The target is the beta subunit of DNA polymerase III from Streptomycetaceae: MKLRLPVQHMTAAVTHTARAIAARPVVPVMAGILIRTAPDGLHLAACDYEVYATDRVNAEIVDDGRILVPGRLLHDICGRLPKGADVDLEADDTRLTLTCRAARFTLPLLPVDEYPSLPALPPAVATVNGESWAEAVAQVAFTASTEATLPVLSGVRVTLNGDQLAMVATNRYRIGHRTLTVHPATGREHPEPLEALIPAKVFGDLARAYDTDRPLTLHHGNDLWGWSSTDSTFMTRTLAGEFPNAIAMVPPADGTVSAPAAELTATVQRVATANTPVLLTVDRSLLRIEAGSGDDARGRDLVEVTVDGLPDGYQIAFNPGFLSEGIKACGATEVVLHLGDRHKPATITARTSSNDLDIAEQPYRYVVMPVRLSGS

The starting design is a 70-residue minibinder: MKRIKKLTYKEFKELKGKNFFPLVAEEFENDDGTTTYRALLDNGDDPDEIIQISFDDEEEYEEFLDEYFR

The site on the target consists of helical residues Leu73, Ile77 and Arg80, strand residues Arg95 and Ala103 through Pro108, and Ala102 in a loop. The binder lays its second strand along this site and brings its second helix and C-terminal tail close by. All structures and outcomes here are computed, so experiments could tell a different story. Each design is compared with the reference, the highest-ranking design up to that point, which is initially the starting sequence.

What happens when the binder's leucine 23 is changed to tyrosine?

Prediction: The design ranks far lower and is set aside. Leu23, in the second strand, rests against the target's Leu73, a match of two aliphatic side chains. With tyrosine, the model cannot place the binder reliably. A large, rigid ring may be hard to fit here.

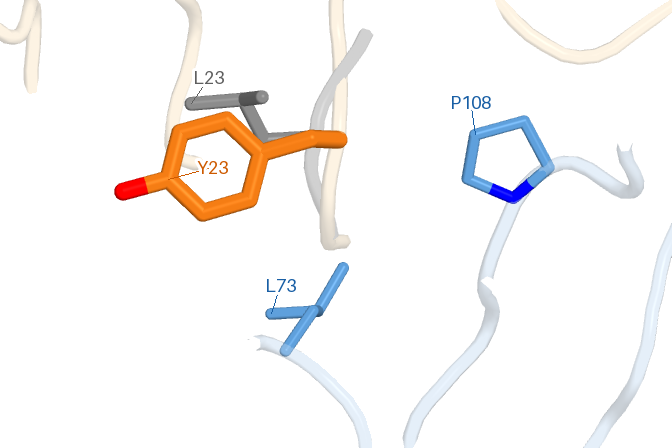
Leucine 23 to tyrosine near the target's Leu73 and Pro108, with the old side chain gray, the new one orange and target residues blue. The close-ups each come from a single predicted structure, whose polar contacts are dashed; a bond that most other predictions lack is treated as absent in the text.

How does the binder fare with leucine 23 to phenylalanine and glutamate 26 to aspartate?

Prediction: It is a much poorer predicted binder, with no dependable pose, and the reference stands. Phenylalanine again offers a ring to the target's Leu73. Aspartate shortens a strand side chain that forms a salt bridge with the target's Arg80 and lies against Phe105. Either mutation could be responsible.

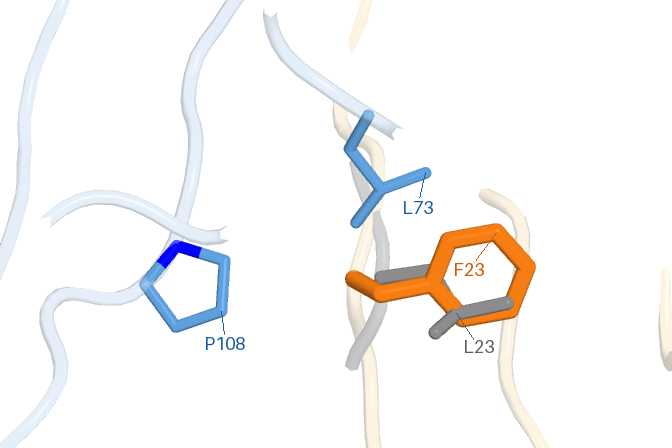
Leucine 23 to phenylalanine, laid onto the reference pose, near the target's Leu73 and Pro108.

What about leucine 23 to isoleucine together with valine 24 to proline?

Prediction: The modelled interaction gets much weaker, and neither mutation is kept. The binder's Val24 normally nestles against the target's Phe105 and Leu107, but now the binding position is uncertain. Proline lacks a backbone NH and may distort the strand, while isoleucine presents a different shape to Leu73. Their effects cannot be separated.

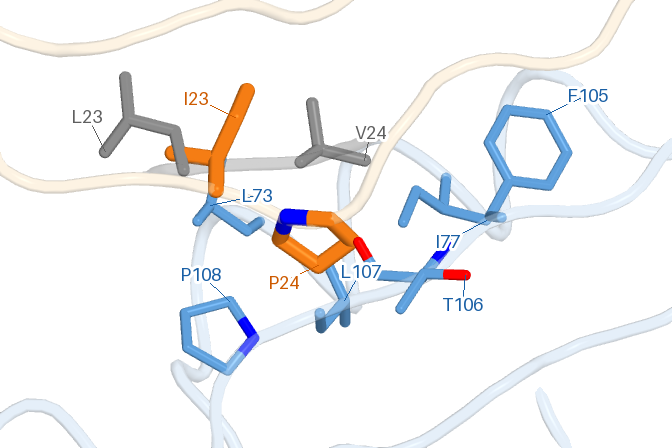
Leucine 23 to isoleucine and valine 24 to proline, laid onto the reference pose, near the target's Leu73, Ile77, Phe105 and Leu107.

What follows from changing alanine 25 to leucine?

Prediction: This is predicted to destabilize the complex severely, so alanine stays. The binder's Ala25 hydrogen-bonds to the target's Thr106, backbone to backbone. Leucine could in principle do the same, yet no reliable complex emerges. Its bulk may keep the two strands apart.

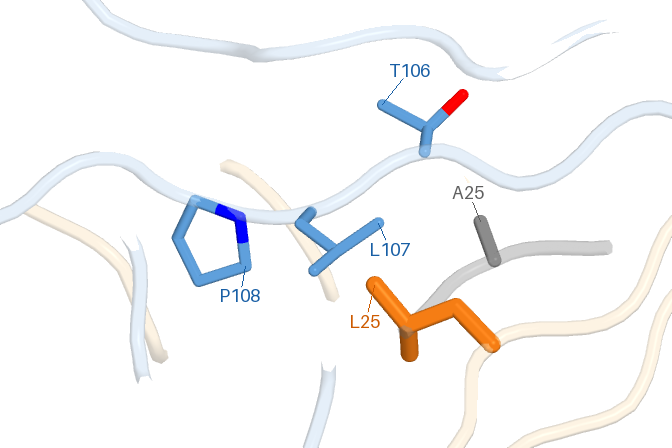
Alanine 25 to leucine beside the target's Thr106, Leu107 and Pro108.

How do leucine 23 to lysine and phenylalanine 69 to leucine affect the design?

Prediction: The pair is predicted to strengthen binding, and this design becomes the reference. Lys23 only grazes the target's Leu73 and Thr106 through Pro108, while the binder's Val24 gains contact with Leu73. In the tail, Phe69 had a backbone hydrogen bond to the target's Thr94 and lay against Arg95 and Thr106 through Pro108; Leu69 retains Pro108. Flexible lysine and a smaller tail residue may let the strand settle better, though neither can be credited alone.

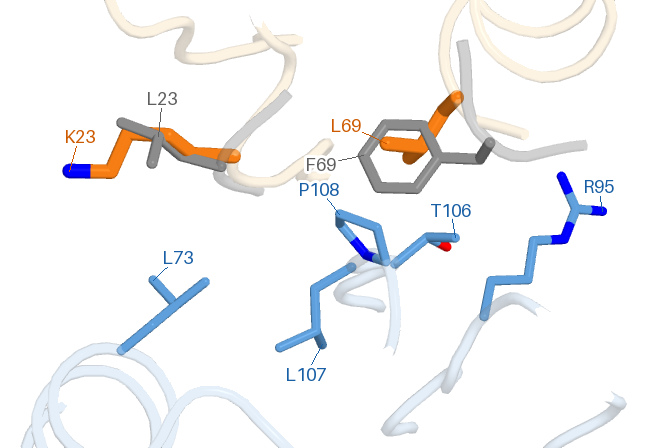
Leucine 23 to lysine and phenylalanine 69 to leucine, with the target's Leu73, Arg95 and Thr106 through Pro108.

What does arginine 70 to tyrosine do?

Prediction: The design ranks lower, and arginine is retained. At the binder's C-terminus, Arg70 just brushes the target's Thr94. Tyrosine makes faint contact with Thr94, Arg95 and Pro108, and the binder's Leu65, in the second helix, gains a backbone hydrogen bond to Arg95. These contacts do not explain the decline.

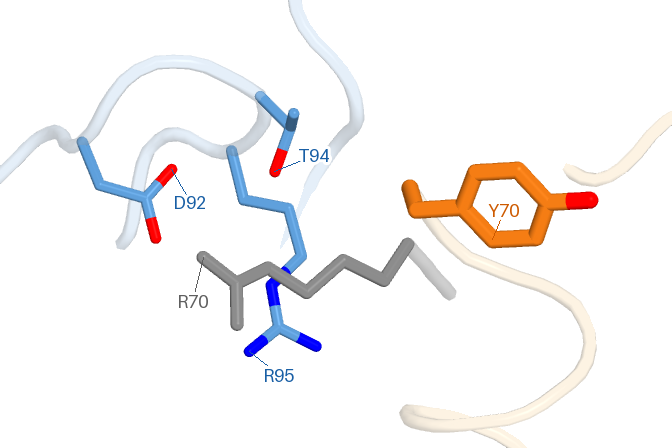
Arginine 70 to tyrosine near the target's Asp92, Thr94 and Arg95.

Suppose valine 24 goes to alanine and glutamate 26 to phenylalanine?

Prediction: The result is a far poorer predicted binder that cannot be positioned with confidence, so both are dropped. Val24 covers the target's Leu73, Phe105 and Leu107, and alanine offers much less hydrophobic surface. Phenylalanine replaces the charged partner of the target's Arg80 with a bulky ring next to Phe105. Lost packing, crowding or both could be the cause.

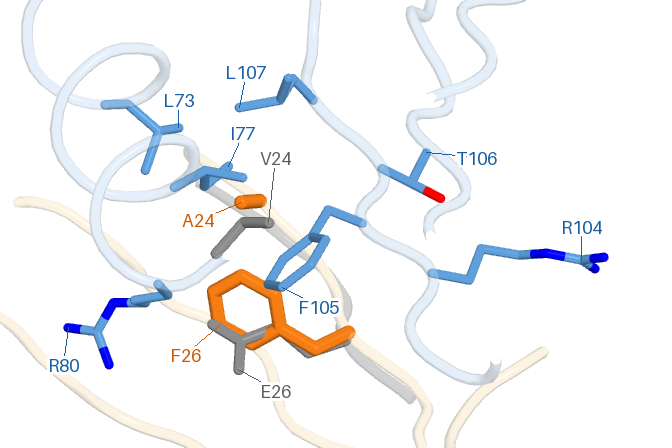
Valine 24 to alanine and glutamate 26 to phenylalanine, facing the target's Leu73, Ile77, Arg80, Phe105 and Leu107.

What comes of alanine 25 to methionine with arginine 70 to lysine?

Prediction: These mutations are predicted to weaken binding greatly, and the reference is unchanged. No trustworthy pose remains. Lysine preserves the charge of a tail residue that hardly meets the target's Thr94, whereas methionine enlarges the residue paired with Thr106. Given the leucine result, crowding at position 25 is the likelier cause.

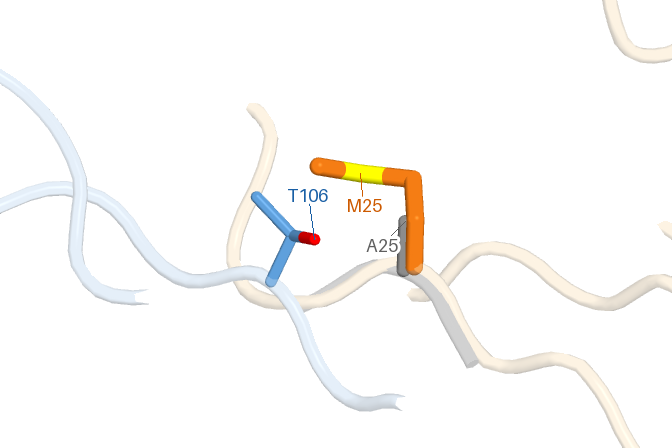
Alanine 25 to methionine beside the target's Thr106.

How does phenylalanine 28 to histidine fare alongside arginine 70 to lysine?

Prediction: The modelled interaction gets stronger, and both mutations enter the reference. Phe28, in the second strand, leaned on the target's Ala103; the smaller, more polar histidine lightly touches Ala102 and Ala103. Lys70 skims the target's Thr94 and Pro108. The binder's Leu65 loses contact with Thr106, but its Glu29 gains a backbone hydrogen bond with the backbone of Ala102. Longer strand pairing may explain the gain, although neither mutation is isolated.

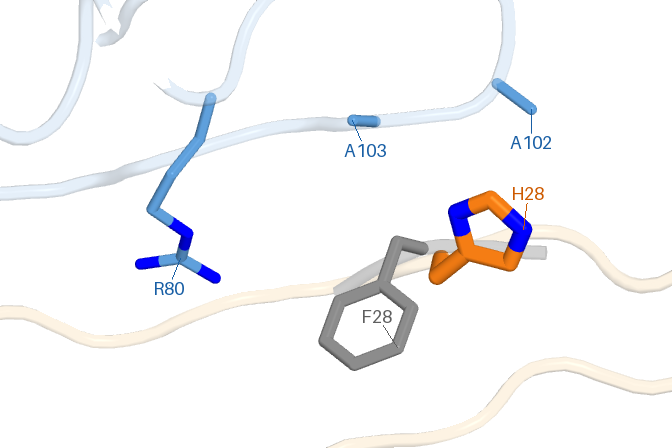
Phenylalanine 28 to histidine near the target's Arg80, Ala102 and Ala103.

What is the effect of valine 24 to asparagine plus glutamate 26 to isoleucine?

Prediction: This design ranks much lower and is not carried forward. Its placement on the target is unresolved. Asparagine puts a polar amide where valine met the target's hydrophobic Leu73 and Phe105, and isoleucine cannot form the salt bridge with Arg80. This comparison alone cannot say which matters.

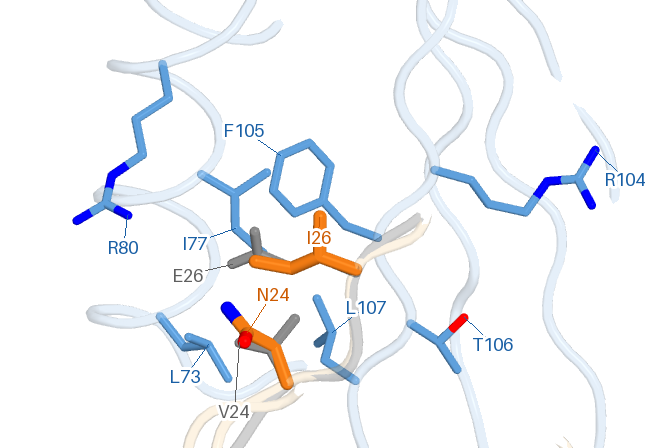
Valine 24 to asparagine and glutamate 26 to isoleucine, with the target's Leu73, Ile77, Arg80, Phe105 and Leu107.

What if glutamate 27 is changed to tyrosine and leucine 65 to glutamine?

Prediction: The pair is predicted to destabilize the complex sharply, leaving no credible pose, and is discarded. The binder's Glu27 pairs backbones with the target's Arg104 and lies against that residue, where a negative charge is a natural fit. Tyrosine removes the charge. Leu65 is only in glancing contact with the target's Arg95, but a polar replacement might unsettle the binder's own helix packing.

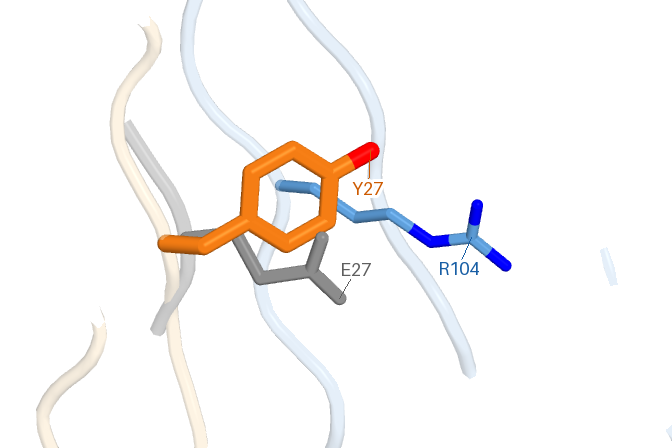
Glutamate 27 to tyrosine, laid onto the reference pose, beside the target's Arg104.

What does glutamate 26 to isoleucine do on its own?

Prediction: It gives a better predicted binder, which becomes the reference. Ile26 keeps the contact with the target's Phe105 and gives up the salt bridge to Arg80. The binder's Arg38, in the third strand, also no longer sits close to the like-charged Arg80. Isoleucine is hydrophobic and favors strands, which, along with reduced repulsion, may outweigh the lost bridge. This also points to Asn24 as the problem when the two were combined.

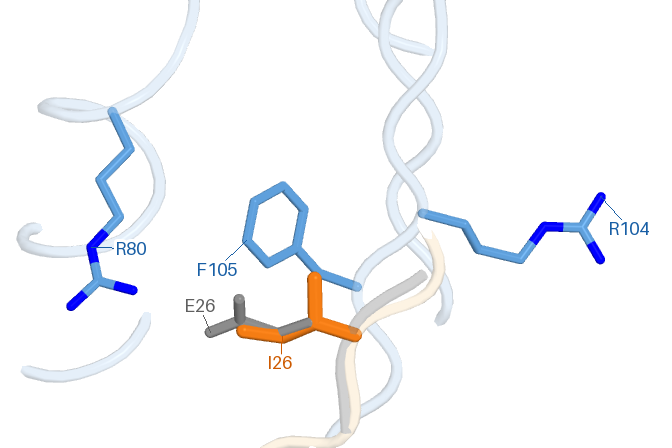
Glutamate 26 to isoleucine near the target's Arg80, Arg104 and Phe105.

And how do glutamate 27 to phenylalanine and leucine 65 to phenylalanine turn out?

Prediction: The modelled interaction becomes far weaker, and the reference holds. Glu27 pairs with the target's Arg104, and Leu65 now has a backbone hydrogen bond to Arg95; with both replaced, the model finds no convincing arrangement. An aromatic ring may suit Arg104 less well than glutamate does, but position 65 changes in both designs that test this.

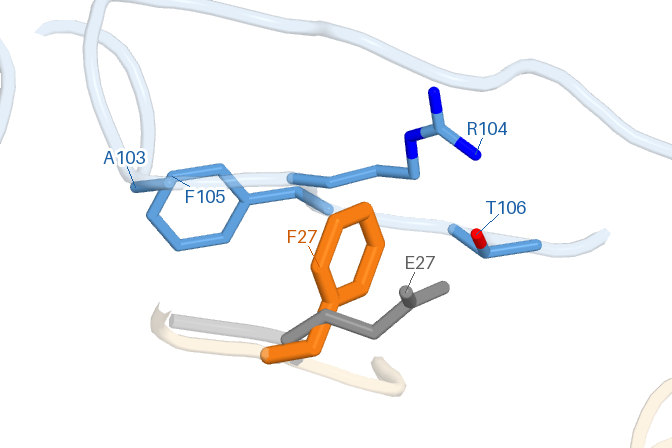
Glutamate 27 to phenylalanine, laid onto the reference pose, near the target's Ala103 through Thr106.

The best design overall carries Lys23, Ile26, His28, Leu69 and Lys70. It ranks far higher than the start, and its predicted interface is confident. Its sequence is: MKRIKKLTYKEFKELKGKNFFPKVAIEHENDDGTTTYRALLDNGDDPDEIIQISFDDEEEYEEFLDEYLK

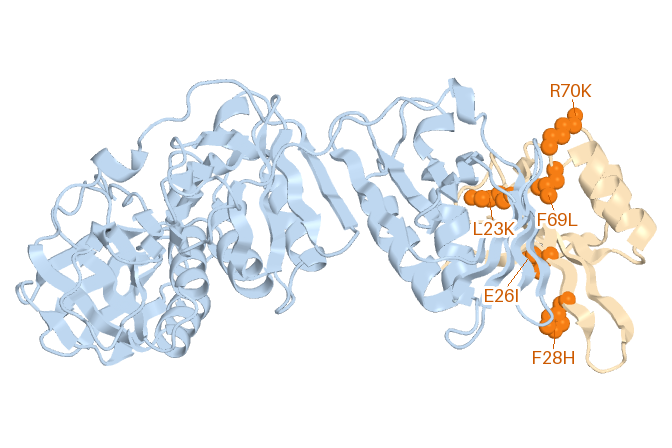
The whole final complex, with the target pale blue, the binder pale orange and side chains that differ from the start as orange spheres.

For this target, the predictions favor a binder strand whose positions 25, 27 and 29 pair backbones with the target's Thr106, Arg104 and Ala102. They favor compact hydrophobic side chains facing the nonpolar patch: Val24 against Leu73 and Phe105, and Ile26 against Phe105, with no need for a salt bridge to Arg80. Position 25 is best kept small, and glutamate is the safest choice at 27.

Around this core, the favored design sets the binder's flexible Lys23 against Leu73, His28 against Ala102 and Leu69 against Thr106 and Pro108, with Leu65 bonding through its backbone to Arg95 and lysine at 70. The predictions argue against tyrosine at 23 or 70, leucine at 25 and asparagine at 24. On the weaker evidence of paired mutations, they also discourage phenylalanine at 23, proline or alanine at 24, methionine at 25, aspartate at 26, rings at 26 or 27, and replacing Leu65.